Reading an antibody interface through its substitutions

The target is an RNA polymerase sigma factor 70 region 4 type 2 domain-containing protein from Eubacteriales Family XIII. Incertae Sedis: MIEEEKYRDYKADHERRIAKAFSELSVSQRDLLKALYEDGMSKQEYADAIGVSPSAISHRLETIRKKLKKVLR

The starting binder is an antibody Fv: VH: QVQLVQSGAEVKKPGASVKVSCKASGYTYLFVAMNWMRQAPGQGLEWMGWIILFIGVTTYADKFQGRVTFTLDTSISTAYMELSRLRSDDTAVYYCARPLTMYDFYFDYWGQGTLVTVSS VL: DVVMTQSPLSLPVTLGQPASISCRSSQSLVDSKGKTDLHWYLQKPGQSPQLLIYLASNRASGVPDRFSGSGSGTDFTLKISRVEAEDVGVYYCMQSLVLPLTFGQGTKLEIK

Predicted structure:
């Protein structure tokens, strides 16, 4: 019988959810998140770098957010 | 680097609700847990729960489940804590606090605190 | 819930002398990665808490080396080798092994 992990700490579950979430993103979606949240670029800076409008970046972020909410539920 | 600035002090009557804001400036990591604590006058710290930044997933301490709601407005880098059906023993300083990274659960950054006074 | 018990609750200390604060948890704080999920904060008068020690023994950035943390399992100690005036305030231990996150009652350090 597989013993239920009732002592599993919330941190391991959190890390697992993050890893799963990132594995489901496209390369371009991960690049956007890395640019804004690891490299500290503004929406304007990243939009300029890839030749789109800041509103296009906002729409892409919302798409990512909706996808991740489903995965992390 | 990261600075957390909270909304100002509030005075409320029993039965009302209060909504405290916590605005983050500086660099923000995805999936960082924004935590809420409170400290009644002359008392220690009590954890109320958290909201995971960007995605808005919440966890509430059982004591506050049903009375507290955490929300985000990502467009202005602001987290909110709303506590309903206030009682006099909800009088406290309320703090937002967060870790440096999404993998940590000890708090490098704290807001300045928001005094909420509940009096009849 | 994990209960965190601090002693003493009040700690008058002479300037320049050592101080020691105890924190005991109602269960082991060693996590699945072998880390000890115990942290220390200082709340100076009129201020927000500030992180001093994380994962039992690591000093947070900017914390002087006169502060040290030790312990594993259920018994933890914060030591100040030589107390200075700016060390006055309330010290809290906190556990982050399980939810809800819980704090000790606080130890008020005063200069006598």
């Amino acid at each position: 019988m597989i013993e239920e992990e009732k002592y599993r700490d919330y941190k391991a579950d959190h890390e697992r959810r993050i890893a799963k979430a990132f594995s489901e993103l496209s390369v371009s979606q991960r690049d956007l998140l890395k640019a804004l949240y690891e490299d500290g670029m503004s929406k304007q800076e990243y939009a300029d770098a890839i030749g789109v409008s800041p509103s296009a970046i906002s729409h892409r972020l919302e798409t990512i957010r909706k996808k991740l909410k489903k995965v992390l539920r | 680097q990261v600075q957390l600035v909270q909304s100002g002090a509030e005075v409320k009557k029993p039965g009302a609700s209060v909504k405290v804001s916590c605005k983050a400036s500086g660099y923000t990591y995805l999936f960082v847990a924004m935590n809420w604590m409170r400290q009644a006058p002359g008392q220690g710290l009590e954890w109320m729960g958290w909201i995971i930044l960007f995605i808005g997933v919440t966890t509430y301490a059982d004591k506050f489940q049903g009375r507290v709601t955490f929300t985000l407005d990502t467009s202005i880098s602001t987290a909110y804590m709303e506590l309903s059906r206030l009682r006099s023993d909800d009088t406290a300083v309320y703090y937002c606090a967060r870790p440096l990274t999404m993998y940590d659960f000890y708090f490098d950054y704290w807001g300045q605190g928001t005094l909420v006074t509940v009096s009849s | 819930d994990v209960v965190m018990t601090q002693s003493p609750l009040s700690l008058p200390v002479t300037l320049g002398q050592p101080a020691s604060i105890s924190c005991r948890s109602s269960q082991s704080l060693v996590d699945s990665k072998g880390k000890t999920d115990l942290h220390w904060y200082l709340q100076k008068p009129g201020q927000s808490p500030q992180l001093l020690i994380y994962l039992a023994s690591n000093r947070a950035s900017g914390v002087p080396d006169r502060f040290s943390g030790s312990g594993s399992g259920t018994d933890f100690t914060l030591k100040i080798s030589r107390v200075e005036a700016e060390d006055v305030g309330v010290y809290y231990c906190m556990q982050s092994l399980v939810l809800p996150l819980t704090f000790g009652q606080g130890t008020k350090l005063e200069i006598k």

Binder residues carry HC or LC, for heavy or light chain, and are numbered sequentially along each chain. Unprefixed residues are the target's.

The site is mostly helical. CDR-H1 and CDR-H2 cover a hydrophobic surface including F22, L33, Y37, L68 and L72, while CDR-H3 and the light chain meet the more polar Y10, K11, H14 and E15. All structures and binding effects here are computed predictions, not measurements. Each trial is compared with the parent sequence, the best design so far.

Q: Does LC S32T reduce binding to the target?

A: No, predicted binding holds. Either side chain in this CDR-L1 position only grazes D9, so the added methyl seems to have little to do. The parent sequence stays.

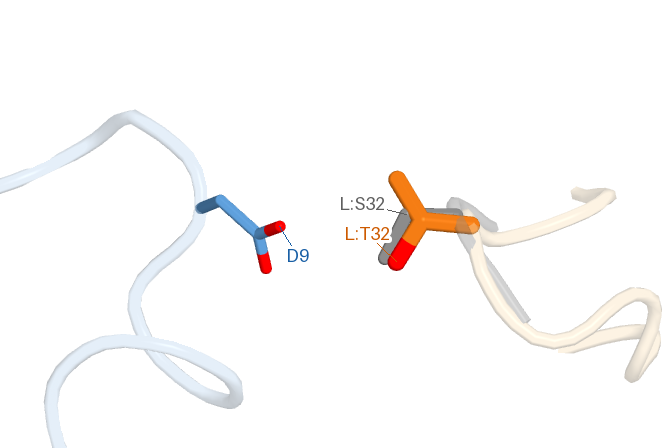
LC S32T beside D9, with the old side chain gray, the new one orange and the target blue. These views use one predicted model apiece and draw its polar contacts as dashes; the text follows the consensus of the predictions, so the two can differ.

Q: Give me a call on HC Y29F/I55A with LC D31E/L99Y: keep, cut, or indifferent?

A: Cut; modelled binding worsens. In CDR-H2, HC I55 rests against L68, K69 and L72, which alanine hardly reaches. The other substitutions preserve their contacts, but LC S96 loses its backbone hydrogen bond to Y10, so blame may be shared.

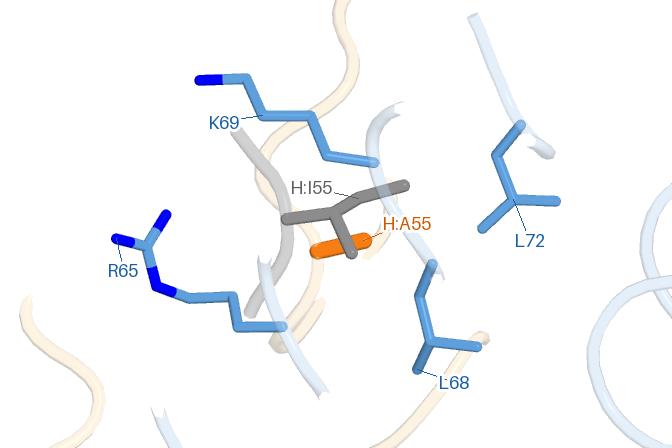
HC I55A with R65, L68, K69 and L72.

Q: True or false: HC Y103F with LC L99I binds less tightly than the parent sequence.

A: True, it is predicted to bind less tightly. HC F103 in CDR-H3 keeps E15 but gives up I18, and HC F31 loses L72. Those losses may outweigh the contact LC I99 adds with Y7.

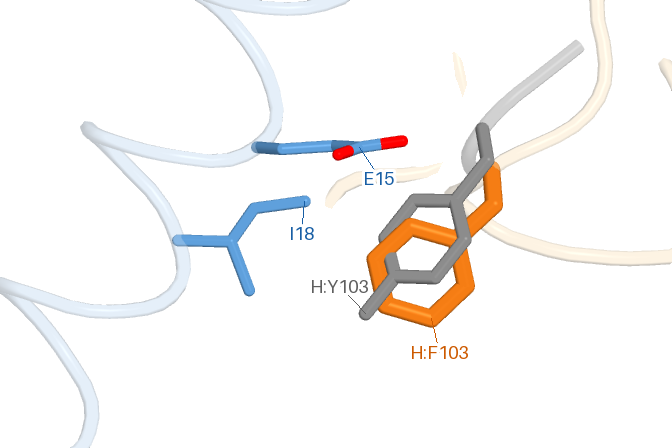
HC Y103F with E15 and I18.

Q: Is this a worse binder after HC L30V?

A: No, it is expected to bind about the same, and the parent sequence stands. The shorter CDR-H1 side chain holds Y37 but releases L33, while HC F54 picks up L61, perhaps compensating.

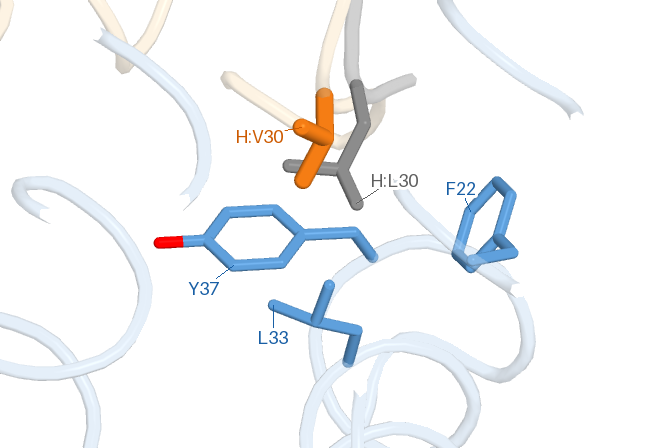
HC L30V with F22, L33 and Y37.

Q: Does HC F105W with LC V98A reduce binding?

A: No, it increases predicted binding, and both substitutions carry forward. HC W105 covers Y10, K11 and H14, as phenylalanine does. In CDR-L3, LC V98 only skims Y10, whereas alanine settles against Y7. Backbone hydrogen bonds also appear from HC F31 to H14 and LC S96 to K11. This trial alone cannot divide the credit.

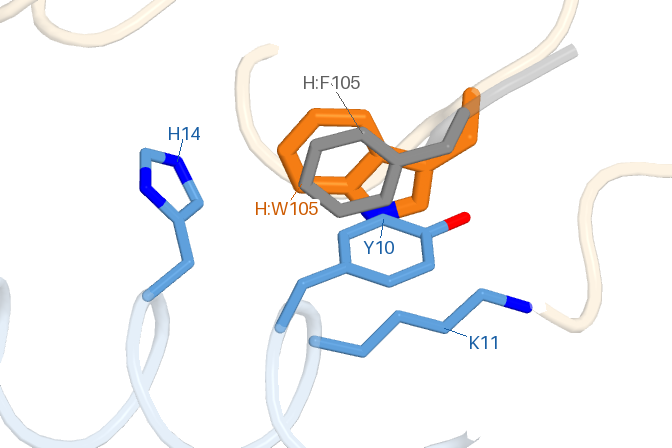
HC F105W with Y10, K11 and H14.

Q: Keep, cut, or indifferent on HC Y29I/F54M?

A: Cut; computed binding worsens. The HC F54 ring lies among L33, Y37, I64, R65 and L68, while methionine merely brushes Y37 and R65. HC position 29 stays peripheral, making the missing ring the likelier cause.

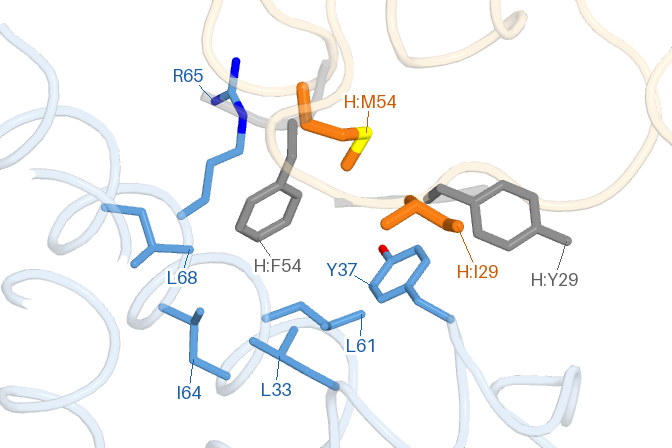
HC Y29I/F54M with L33, Y37, I64, R65 and L68.

Q: True or false: HC T28S/L30Y/I55F/Y103F loosens binding.

A: True, in the model. HC Y30 trades L33 for a hydrogen bond and packing with E38, and HC F55 adds L68, while the other two keep their contacts. However, HC F31 loses L72 and HC F54 loses Y37, suggesting that the new rings displace their neighbours.

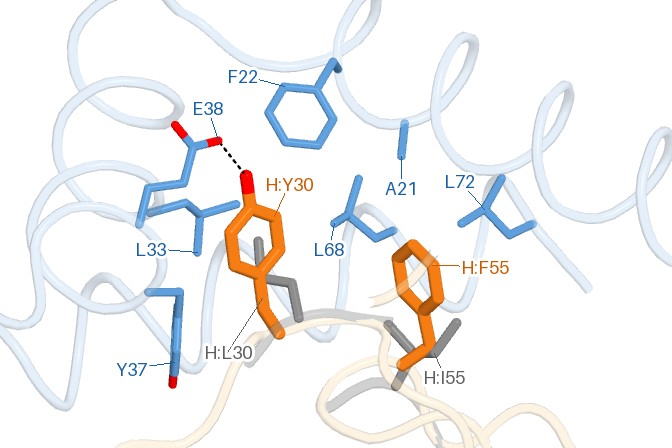
HC L30Y/I55F with F22, L33, Y37, E38, L68 and L72.

Q: Is the binder worse after HC I55V?

A: No, it is predicted to bind better, and this becomes the parent sequence. Isoleucine in the outgoing parent engages only L72; valine meets L68, K69 and L72, and nearby HC V57 gains L72 and R73. One carbon fewer seems to seat the loop more snugly while keeping it hydrophobic.

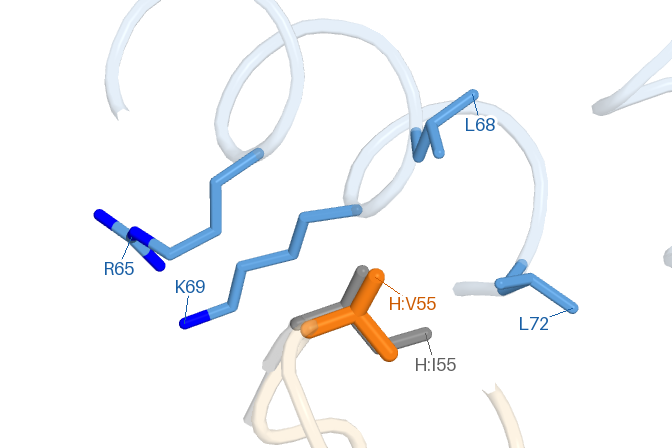
HC I55V with R65, L68, K69 and L72.

Q: Does HC I52L/V57D/M102L with LC L99W reduce binding?

A: Yes, predicted binding falls sharply. HC D57 gives up valine's packing against K69, L72 and R73, plausibly because a charge suits that nonpolar contact poorly. HC L102 loses methionine's I18 contact and the backbone hydrogen bond to H14. LC W99 keeps Y10 but drops Y7, and HC L52 still meets H14. No single cause is isolated.

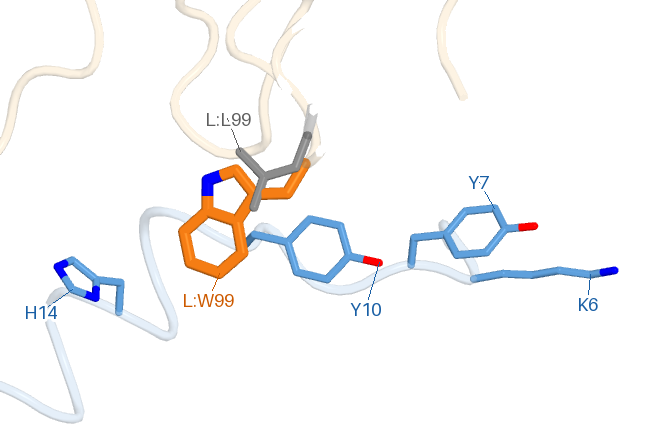
LC L99W with K6, Y7, Y10 and H14.

Q: What is your call on HC F31W/Y103R: keep, cut, or indifferent?

A: Cut; expected binding worsens. Despite its size, HC W31 loses F22. HC R103 might seem a partner for E15, yet it forms no salt bridge and scarcely reaches the residue that tyrosine leans on. Either change could be responsible.

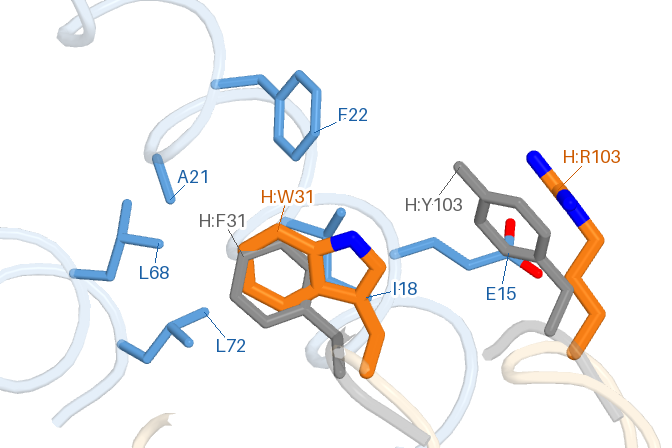
HC F31W/Y103R with E15, I18, F22, L68 and L72.

Q: True or false: the HC W105F variant binds less tightly than the parent sequence.

A: False; modelled binding is roughly equal, and the parent is unchanged. Both rings cover Y10, K11 and H14. This hints that the earlier paired gain owes more to LC V98A.

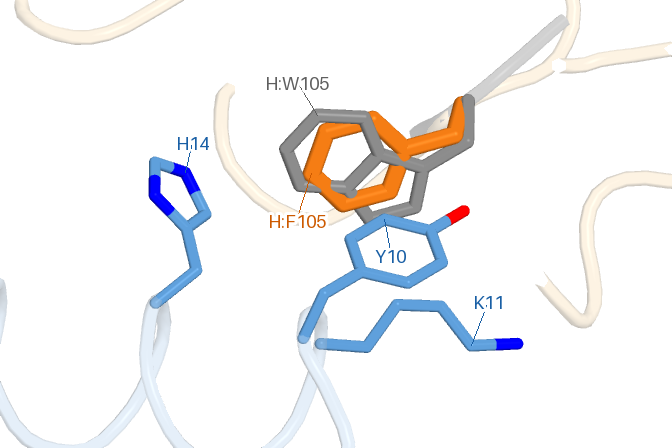
HC W105F with Y10, K11 and H14.

Q: Is this a worse binder after HC Y27Q/Y29H/I52L/F54L?

A: Yes, it is predicted to bind far worse. Glutamine loses the hydrogen bonds HC Y27 makes to the backbone of Y37, E38 and D39. HC L54 retains Y37 and R65 but loses L33, L61 and I64. The other two positions keep their contacts, so the damage probably comes from stripping these aromatic anchors.

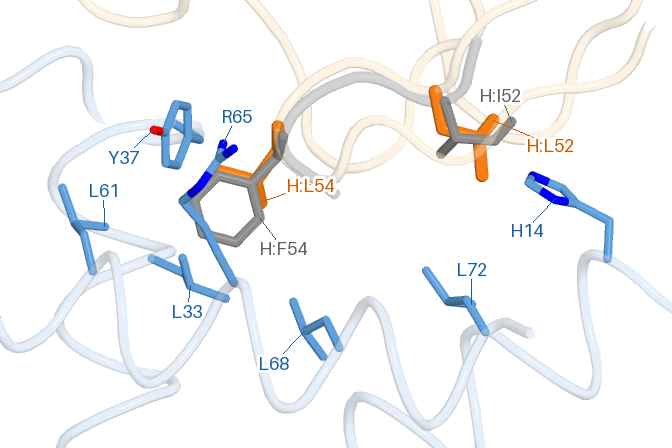
HC I52L/F54L with H14, L33, Y37, L61 and R65.

Q: Does HC W105F with LC K33R reduce binding?

A: No, computed binding holds, and the parent sequence stays. Arginine preserves lysine's salt bridge to E15, and the smaller ring keeps its partners. HC Y27 loses hydrogen bonds here too, so those to Y37 and E38 may be dispensable.

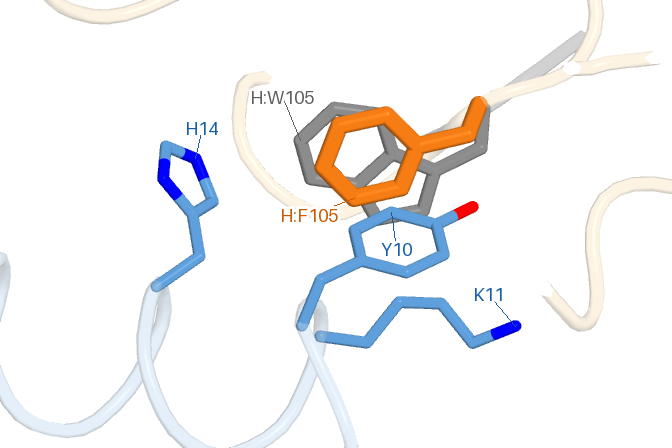
HC W105F against Y10, K11 and H14.

Q: Give me a call on HC L30F: keep, cut, or indifferent?

A: Cut; predicted binding worsens. The ring adds F22 to leucine's L33 and Y37, but hydrogen bonds from HC F31 to H14 and HC Y27 to Y37 vanish. Each has been lost before without penalty, so contacts alone do not explain this; crowding in CDR-H1 is one possibility.

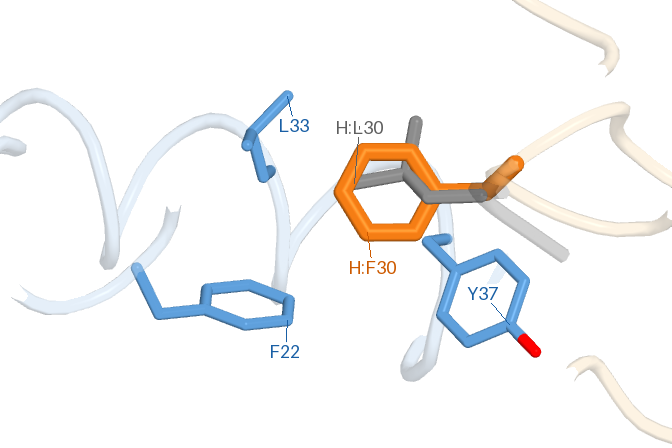
HC L30F with F22, L33 and Y37.

Q: True or false: HC L30F/F31L/W105F with LC L97R binds less tightly than the parent sequence.

A: False; it is predicted to bind more tightly, and all four carry forward. HC F30 now spans F22, L33, Y37 and L68, while HC L31 retains I18, F22, L68 and L72. The smaller neighbour may make room for a ring that is unfavorable alone. HC F105 keeps its contacts, and LC R97 exchanges a glancing touch on Y10 for a salt bridge with D9.

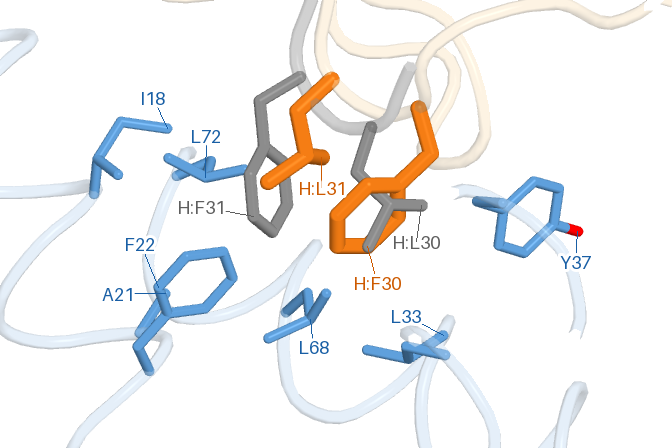
HC L30F/F31L with I18, F22, L33, Y37, L68 and L72.

Q: Is the binder worse after LC R97N?

A: No, it is expected to bind about the same, and arginine stays. Asparagine loses the D9 salt bridge and only brushes R8 and Y10. That bridge apparently adds little, which points toward the CDR-H1 pair as the source of the preceding gain.

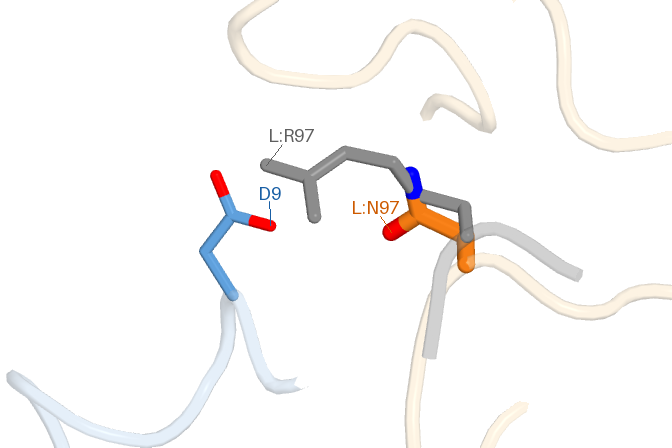
LC R97N with D9.

Q: Does HC V55D with LC R97K reduce binding?

A: Yes, it greatly reduces predicted binding. HC D55 abandons L68, K69 and L72 for a salt bridge with R17, the binder shifts on the target, and HC F30 and HC L31 both lose L68. LC K97 loses the D9 bridge, but asparagine does so harmlessly, leaving the aspartate as the likelier culprit.

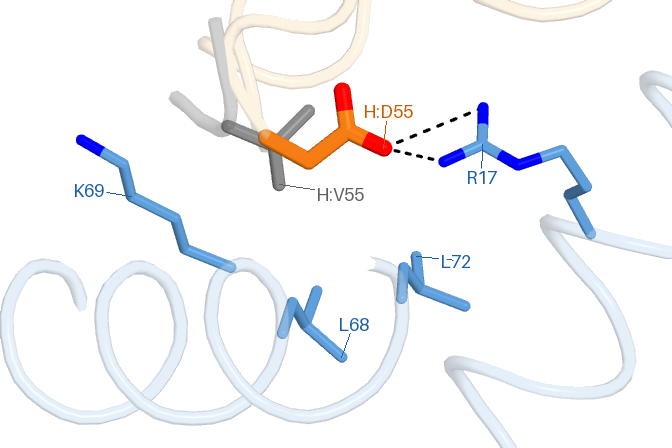
HC V55D with R17, L68, K69 and L72, the old binder overlaid on the new pose.

The best design overall carries HC L30F/F31L/I55V and LC L97R/V98A, has a confidently modelled interface, and is predicted to bind far better than the start: VH: QVQLVQSGAEVKKPGASVKVSCKASGYTYFLVAMNWMRQAPGQGLEWMGWIILFVGVTTYADKFQGRVTFTLDTSISTAYMELSRLRSDDTAVYYCARPLTMYDFYFDYWGQGTLVTVSS VL: DVVMTQSPLSLPVTLGQPASISCRSSQSLVDSKGKTDLHWYLQKPGQSPQLLIYLASNRASGVPDRFSGSGSGTDFTLKISRVEAEDVGVYYCMQSRALPLTFGQGTKLEIK

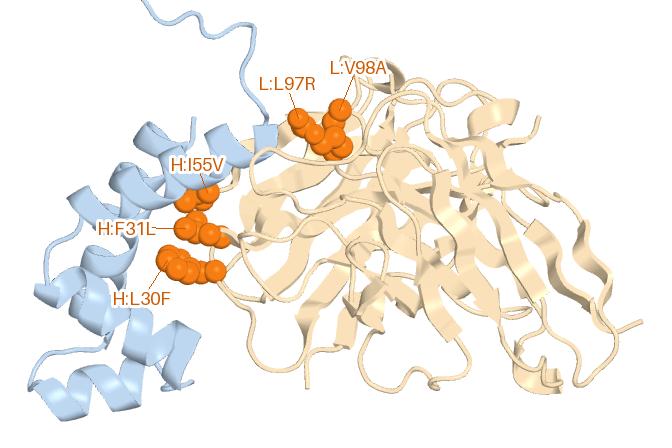
The final complex, with the target pale blue, the binder pale orange and side chains that differ from the start as orange spheres.

What does this target want? The predictions favor closely fitted hydrophobic side chains on its nonpolar surface: phenylalanine at HC 54 against Y37, L61 and I64, compact valines at HC 55 and HC 57 near L72, and phenylalanine at HC 30 when paired with leucine at HC 31. Along Y10 to I18, they favor retaining HC M102 and HC Y103, with either phenylalanine or tryptophan at HC 105. Acidic LC D31 and LC D37 pair with K11, lysine or arginine at LC 33 pairs with E15, and a small residue seems to suit LC 98.

The predictions discourage aspartate at HC 55 or HC 57, removing the ring at HC 54, and adjacent rings at HC 30 and HC 31, though most of that evidence comes from combined substitutions. Here, a new salt bridge appears to be worth less than hydrophobic packing that fits.